# Fitting an antibody to the strands and loops of a HypC chaperone

The site on this bacterial HypC/HybG/HupF family hydrogenase formation chaperone posed a problem of mixed chemistry. Isoleucines and valines lay along its strands beside glutamates, aspartates and an arginine, so a binder had to cover greasy surface without leaving polar groups stranded.

Target sequence: MCLAVPGKIIEIISEAVARVDYGSLVTNVDLSLVPEAKPGQWVLVHAGFAVQVLDEAEARETLALLRELDAHV

Starting antibody Fv: VH: QVQLEQSGAEVKKPGSSVKVSCKASGPTSSDYLLSWVRQAPGQGLEWMGRIILSSGNTNYAQKFQGRVTFTADKSTATSYMELRSLKSEDTAVYYCARGNSESYDQYSKVWGLGTTVTVSS VL: DIVMTQSPLSLPVIPGEPASISCRSSQSLDTPSGISALDWYLQKPGQSPQLLIYLNKRRASGVPDRFSGSGSGTDFTLTISRVEAEDVGVYYCLQDLGAESYTFGGGTKLEIK

A model of the two together, with the target as the first chain:
Amino acid sequence: MCLAVPGKIIEIISEAVARVDYGSLVTNVDLSLVPEAKPGQWVLVHAGFAVQVLDEAEARETLALLRELDAHV
Amino acid sequence: QVQLEQSGAEVKKPGSSVKVSCKASGPTSSDYLLSWVRQAPGQGLEWMGRIILSSGNTNYAQKFQGRVTFTADKSTATSYMELRSLKSEDTAVYYCARGNSESYDQYSKVWGLGTTVTVSS
Amino acid sequence: DIVMTQSPLSLPVIPGEPASISCRSSQSLDTPSGISALDWYLQKPGQSPQLLIYLNKRRASGVPDRFSGSGSGTDFTLTISRVEAEDVGVYYCLQDLGAESYTFGGGTKLEIK
Repeated sequence: MCLAVPGKIIEIISEAVARVDYGSLVTNVDLSLVPEAKPGQWVLVHAGFAVQVLDEAEARETLALLRELDAHV
Repeated sequence: QVQLEQSGAEVKKPGSSVKVSCKASGPTSSDYLLSWVRQAPGQGLEWMGRIILSSGNTNYAQKFQGRVTFTADKSTATSYMELRSLKSEDTAVYYCARGNSESYDQYSKVWGLGTTVTVSS
Repeated sequence: DIVMTQSPLSLPVIPGEPASISCRSSQSLDTPSGISALDWYLQKPGQSPQLLIYLNKRRASGVPDRFSGSGSGTDFTLTISRVEAEDVGVYYCLQDLGAESYTFGGGTKLEIK
């Protein structure tokens, strides 16, 4: 199962590509599903695509859940 | 436009350390990726690693893991690369570089002019 | 690490003629959307590197349209449709799949005959 992971946009490279910071990892992420995303926003990333823009509270909640799951894996 | 100003040339002895600075001037965002790249005389470009300035998160190329540290001081817009346990093979020009995106269709990279580090006895 | 192999090592050209530089990666550089994370740089004599092409096909700000990138997967080509004297220098490809591991090719020196 491929989990969706929240990450923070640190750089927009084109209308279709952003650099996203997950903390210890940075990847290039496709923005085509969320074309209005901006640097500094959080996005939920699945399979290399940003699928949803998250607000700060949503991002923190999702990260806390993922840390709990990682601690039990 | 953003400019990257690097510290001056250094001559070092084997076994010592060097700390190269890279100061951003002009409009910048604190949420950007800064890379360090070196080039030995007559050789190609070699990526050393990067720092995310907003979080301080670093990643180093495997070759430099354990010998290099990147840091940043947001108040002075200055980033640093420290390379320890210098060897003659570390003689190179050291560059800092970052992306420069003013709009979605005008992406470019900004490079410092480079800092020459010479390691000799 | 992803190995990047450039050819040729040296490329003498006559001004006004086209030139092509090849770059091959040890694994695919394609994103899920089909965009290739491959950049091209030029380092002119005595200068810092400058970005020419990013995401394989996009020209960086200020780069003339005689420069173009093509290819996908593991095979990429930089084409200069009409070489000018100012194009002299060393060309590098760079894989940019993410900020965790970047790899430059070994370089191709473009020279005027």

All complexes were modeled and all binding outcomes predicted from them, with nothing measured. H: and L: mark the antibody's heavy and light chains, and target residues carry no prefix. Numbering is sequential along each chain. Each mutant was made from, and compared with, the best design so far, called the parent.

## The heavy chain along the Ile10 to Ile13 strand

The first mutant combined H:Asp31 to Ala in CDR-H1 with H:Tyr107 to Gly in CDR-H3. The aspartate had rested on Ile10, while the tyrosine had lain against Glu11 and Ile13 and hydrogen-bonded to Glu11. Computed binding went down, and the antibody could not be placed reliably. Losing the tyrosine was a plausible cause, although the mutations were not separated.

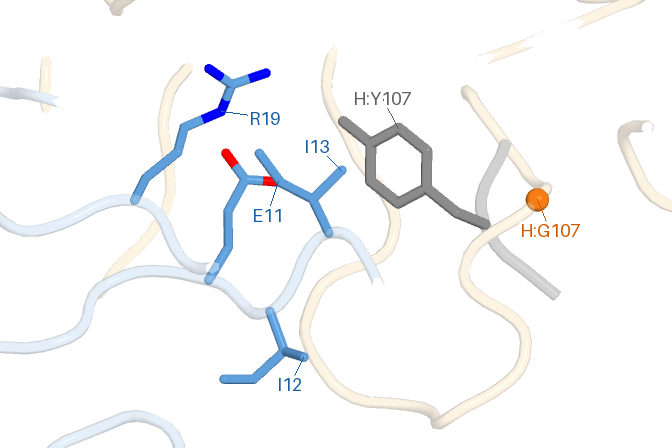
H:Tyr107 to Gly near Glu11, Ile12, Ile13 and Arg19, with the old side chain gray, the new residue orange and target residues blue. Here and below, any dashes link polar atoms that lie close in one sampled model; the discussion ignores those that don't recur across predictions.

H:Ser101 to Thr altered a CDR-H3 residue that hydrogen-bonded to the backbone of Ile12. Computed binding held about level, and the parent stayed. Threonine made the same bond, as its shared hydroxyl group would suggest.

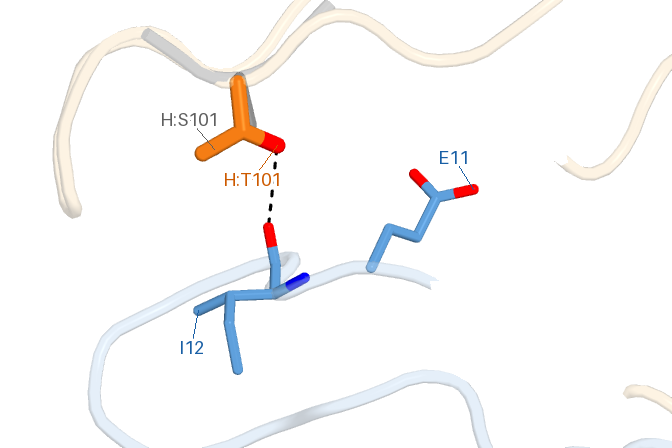
H:Ser101 to Thr beside Glu11 and Ile12.

Next came H:Leu33 to Thr in CDR-H1, H:Gly99 to Arg in CDR-H3 and L:Ala37 to Phe in CDR-L1. The leucine had grazed Ile10 and Arg19, the glycine Glu11, and the alanine Asn28. This combination sent computed binding down, leaving no dependable structure to show why.

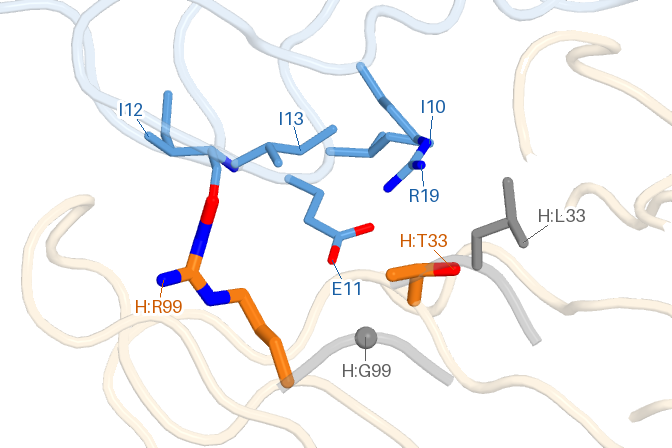
H:Leu33 to Thr and H:Gly99 to Arg near Ile10 through Ile13 and Arg19.

## Around Val17 and Arg19

H:Ser101 to Thr was then paired with L:Ala37 to Phe, changing the serine bonded to Ile12 and the alanine near Asn28. Computed binding scarcely moved, and neither was kept. Threonine retained the bond and leaned on Ile12, and phenylalanine reached Val17 and Asn28. However, L:Pro32 came away from Phe49, which may have offset those gains.

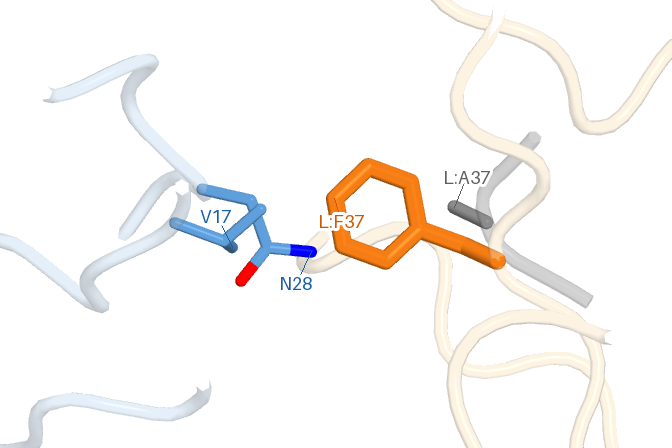
L:Ala37 to Phe beside Val17 and Asn28.

L:Leu55 to Trp enlarged a CDR-L2 side chain nestled against Ile13 and Val17. Computed binding fell, and the model settled on no clear arrangement. The indole was probably too bulky for a space that suited leucine.

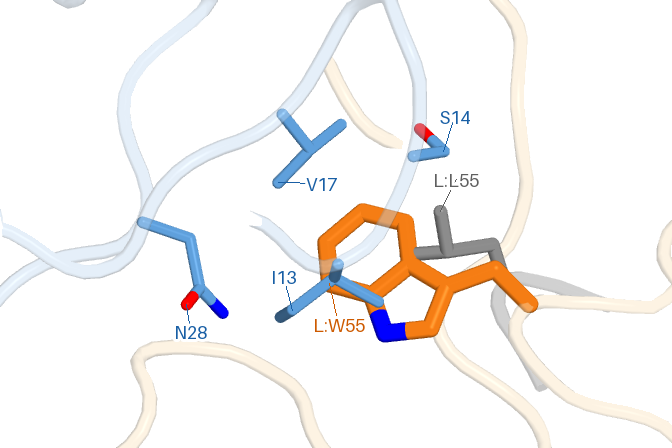
L:Leu55 to Trp among Ile13, Ser14, Val17 and Asn28.

H:Leu33 to Thr, now alone, replaced the leucine that skimmed Ile10 and Arg19. The result was lower computed binding. Threonine brushed Ile10 and Glu11, and H:Arg50 gained contact with Val26, so the contacts did not explain the drop. Leucine may have helped shape the surrounding loops.

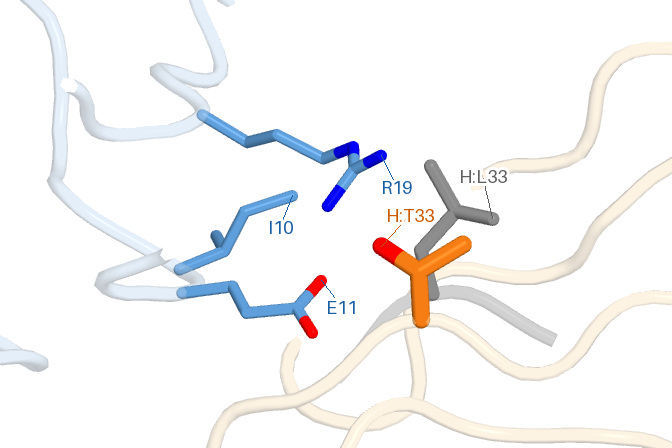
H:Leu33 to Thr near Ile10, Glu11 and Arg19.

## The rim at Glu15, Pro39 and Asp30

Another mutant joined H:Ile52 to Val in CDR-H2, H:Tyr104 to Lys in CDR-H3 and L:Ala37 to Phe. The isoleucine had touched Ile10 and Val26, and the alanine had just reached Asn28. The tyrosine had lain on Ile12 and Glu15, hydrogen-bonding to Lys38 and the backbone of the target's Ala37. Computed binding went up, and this mutant became the parent.

Valine kept only Ile10, lysine lay along Ser14 and Glu15, and phenylalanine covered Val17 and Asn28. Elsewhere, H:Asn57 gained a hydrogen bond to Asp21 and contact with Ser24, while L:Pro32 left Phe49 and H:Asp105 approached the similarly charged Glu15. A lysine plausibly suited that acidic neighborhood, but no single mutation could be credited.

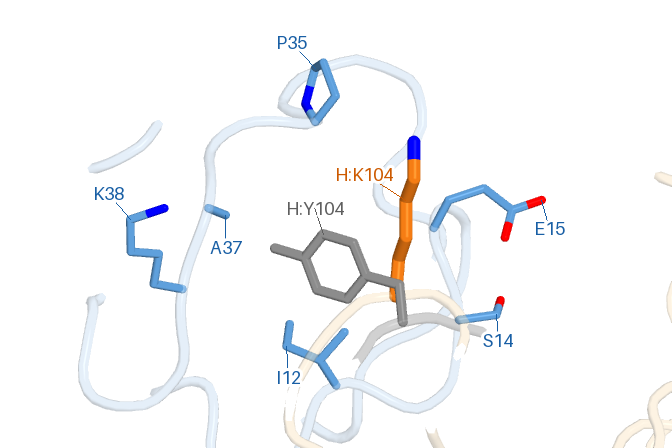
H:Tyr104 to Lys with Ile12, Ser14, Glu15, Pro35, Ala37 and Lys38.

H:Asp31 to Leu and H:Ser101 to Thr changed the residues resting on Ile10 and bonded to Ile12, respectively. Together they raised computed binding, and both were carried forward. Leucine spanned Ile10 and Pro39 and threonine preserved the backbone bond, though H:Leu33 loosened from Ile10. Since the threonine had made little difference earlier, the likelier explanation was the exchange of a charge for hydrocarbon on a nonpolar patch.

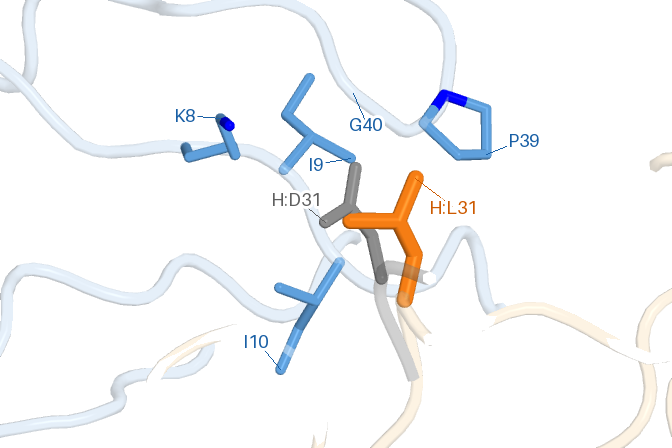
H:Asp31 to Leu near Lys8, Ile9, Ile10, Pro39 and Gly40.

L:Thr31 to Asn concerned a CDR-L1 residue with no lasting hold on the target. Computed binding rose, and the asparagine joined the parent. It made only glancing contact with Asp30, too little to explain the gain, though an amide may have suited this polar edge or the loop's shape.

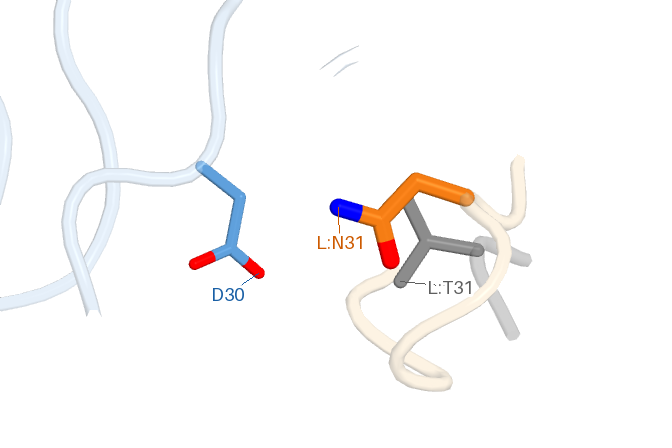
L:Thr31 to Asn beside Asp30.

## Glu11, Ile13 and their neighbors

H:Tyr107 to Phe removed the hydroxyl from a residue that hydrogen-bonded to Glu11 and covered Ile13. Computed binding dropped. The ring still lay against both residues, but the bond was gone, suggesting that the carboxylate needed a polar partner.

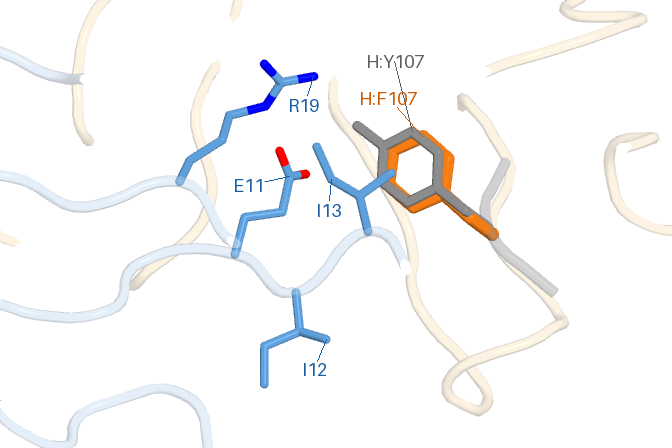
H:Tyr107 to Phe with Glu11, Ile12, Ile13 and Arg19.

H:Gly99 to Arg and H:Lys104 to Tyr were combined with L:Asp96 to Lys in CDR-L3. The glycine had bordered Glu11, and the lysine had by now settled on Ile12 and Glu15, bonding to the backbone of Pro35. The aspartate had formed a salt bridge with Arg19 and, through its backbone, a hydrogen bond to Asn28.

Computed binding went down steeply, and no trustworthy complex emerged. Reversing the charge opposite Arg19 probably turned attraction into repulsion, although the other mutations could also have contributed.

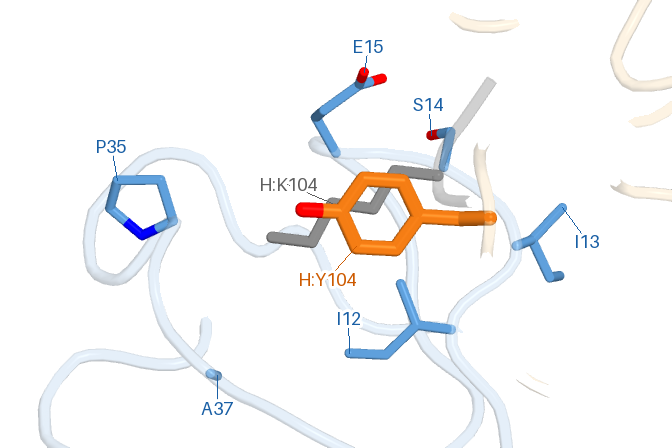
H:Lys104 to Tyr near Ile12 through Glu15, Pro35 and Ala37.

H:Tyr32 to Ala in CDR-H1 accompanied L:Tyr54 to His in the framework. The former tyrosine had brushed Ile10, and the latter had pressed on Ile13. The pair lowered computed binding. Alanine made no consistent contact and histidine hardly reached Ile13. H:Leu33 gained Ile10, but H:Asn57 lost Ser24, L:Leu55 lost Val17 and H:Thr101 lost its bond to Ile12. One or both tyrosines may therefore have braced the wider interface.

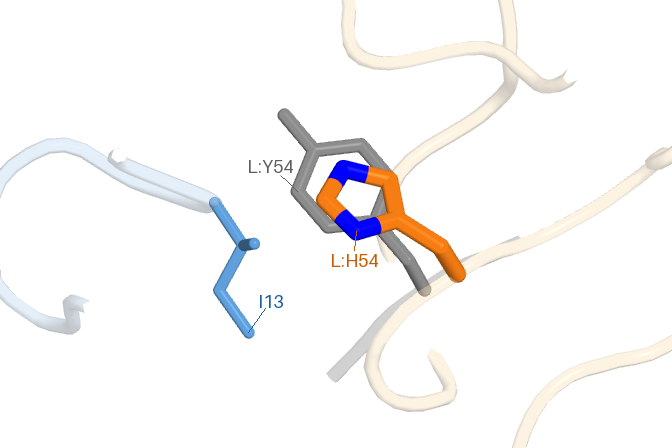
L:Tyr54 to His beside Ile13.

H:Leu33 to Ala and H:Tyr107 to Gly came with L:Leu97 to Lys in CDR-L3. H:Leu33 had lightly touched Ile10, Glu11, Arg19 and Val26, the tyrosine had held Glu11 and Ile13, and the backbone of L:Leu97 had bonded to Asn28. Computed binding declined.

Alanine merely grazed Ile10, lysine did the same at Asn28, and glycine held nothing. H:Tyr32 settled onto Ile10, Pro39 and Gly40, while H:Leu31 left Ile10 and L:Leu55 left Val17. The decline was consistent with earlier losses on replacing H:Leu33 or H:Tyr107 alone.

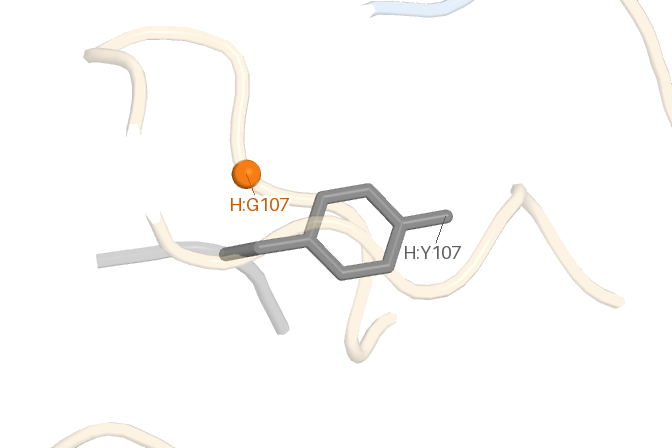
H:Tyr107 to Gly, with the parent superimposed on the mutant's pose.

## From Ile10 across to Val26 and Asn28

H:Leu31 to Tyr, H:Arg50 to Phe in CDR-H2 and L:Phe37 to Tyr were made together. The leucine had contacted Ile10 and Pro39, the arginine Val26, and the phenylalanine Val17 and Asn28. Computed binding was essentially unchanged, so the parent remained.

Each replacement kept those partners, and H:Tyr31 added Gly40. H:Tyr32 formed a backbone-to-backbone bond with Ile10, H:Leu33 met Ile10 and H:Lys104 met Ser14, while H:Asn57 lost Ser24. These positions apparently tolerated the new rings, but extra contacts brought no net benefit.

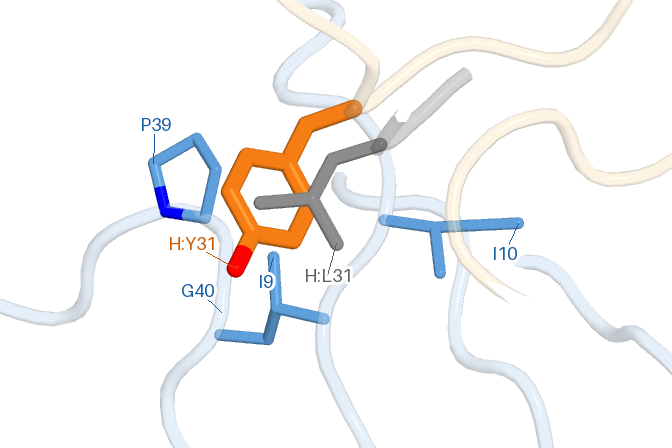
H:Leu31 to Tyr near Ile9, Ile10, Pro39 and Gly40.

H:Arg50 to Ile was combined with L:Gly98 to Ile and L:Tyr102 to Trp, both in CDR-L3. The arginine had rested on Val26, the glycine had skirted Val26 and Asn28, and the tyrosine had just reached Arg19. Computed binding stayed about level, and the mutations were not retained.

H:Ile50 and L:Trp102 found no stable partner, and L:Ile98 only brushed Asn28. H:Ser55 and H:Asn57 lost their bonds to Asp21. Nonpolar contact may have compensated, as H:Leu33 closed onto Ile10 and Val26, and H:Val52 shifted from Ile10 to Val26.

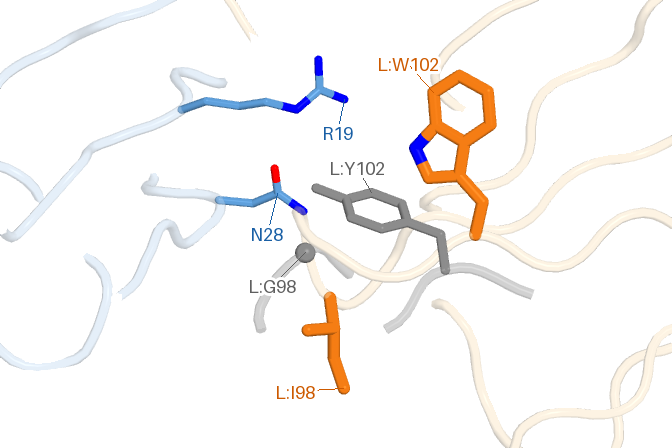
L:Gly98 to Ile and L:Tyr102 to Trp near Arg19 and Asn28.

## The whole interface

The best design carried H:Asp31 to Leu, H:Ile52 to Val, H:Ser101 to Thr, H:Tyr104 to Lys, L:Thr31 to Asn and L:Ala37 to Phe. Its computed binding was far above that of the starting antibody, and its interface was predicted with moderate confidence.

Final sequence: VH: QVQLEQSGAEVKKPGSSVKVSCKASGPTSSLYLLSWVRQAPGQGLEWMGRIVLSSGNTNYAQKFQGRVTFTADKSTATSYMELRSLKSEDTAVYYCARGNTESKDQYSKVWGLGTTVTVSS VL: DIVMTQSPLSLPVIPGEPASISCRSSQSLDNPSGISFLDWYLQKPGQSPQLLIYLNKRRASGVPDRFSGSGSGTDFTLTISRVEAEDVGVYYCLQDLGAESYTFGGGTKLEIK

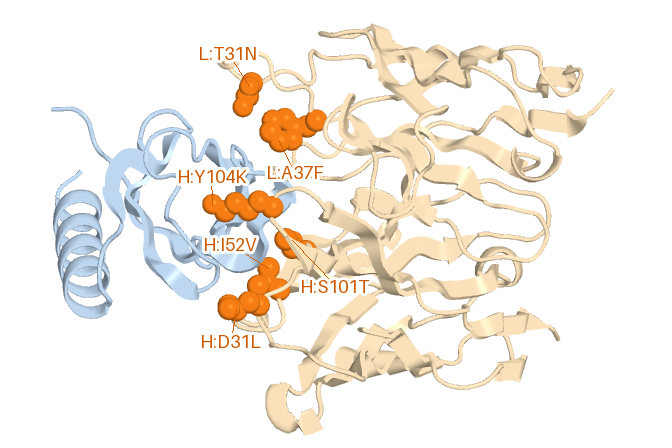
The final complex, with the target pale blue, the antibody pale orange and side chains that differ from the start as orange spheres.

The predictions favored nonpolar cover for the target's greasy patches: H:Leu31 on Ile10 and Pro39, L:Tyr54 and L:Leu55 on Ile13, and L:Leu55 and L:Phe37 on Val17. They also favored partners for the charges in between, most clearly the hydroxyl of H:Tyr107 at Glu11 and probably the carboxylate of L:Asp96 at Arg19. Either serine or threonine at H:101 satisfied the backbone of Ile12. At the rim, asparagine was preferred to threonine at L:31, while H:Lys104 near Glu15, like H:Val52 and L:Phe37, was supported only in combination.

The predictions argued against shrinking H:Leu33, removing the hydroxyl or ring of H:Tyr107, and enlarging L:Leu55 to tryptophan. Less certainly, because the mutations came in groups, they disfavored positive charges at H:99 and L:96 and the joint loss of H:Tyr32 and L:Tyr54.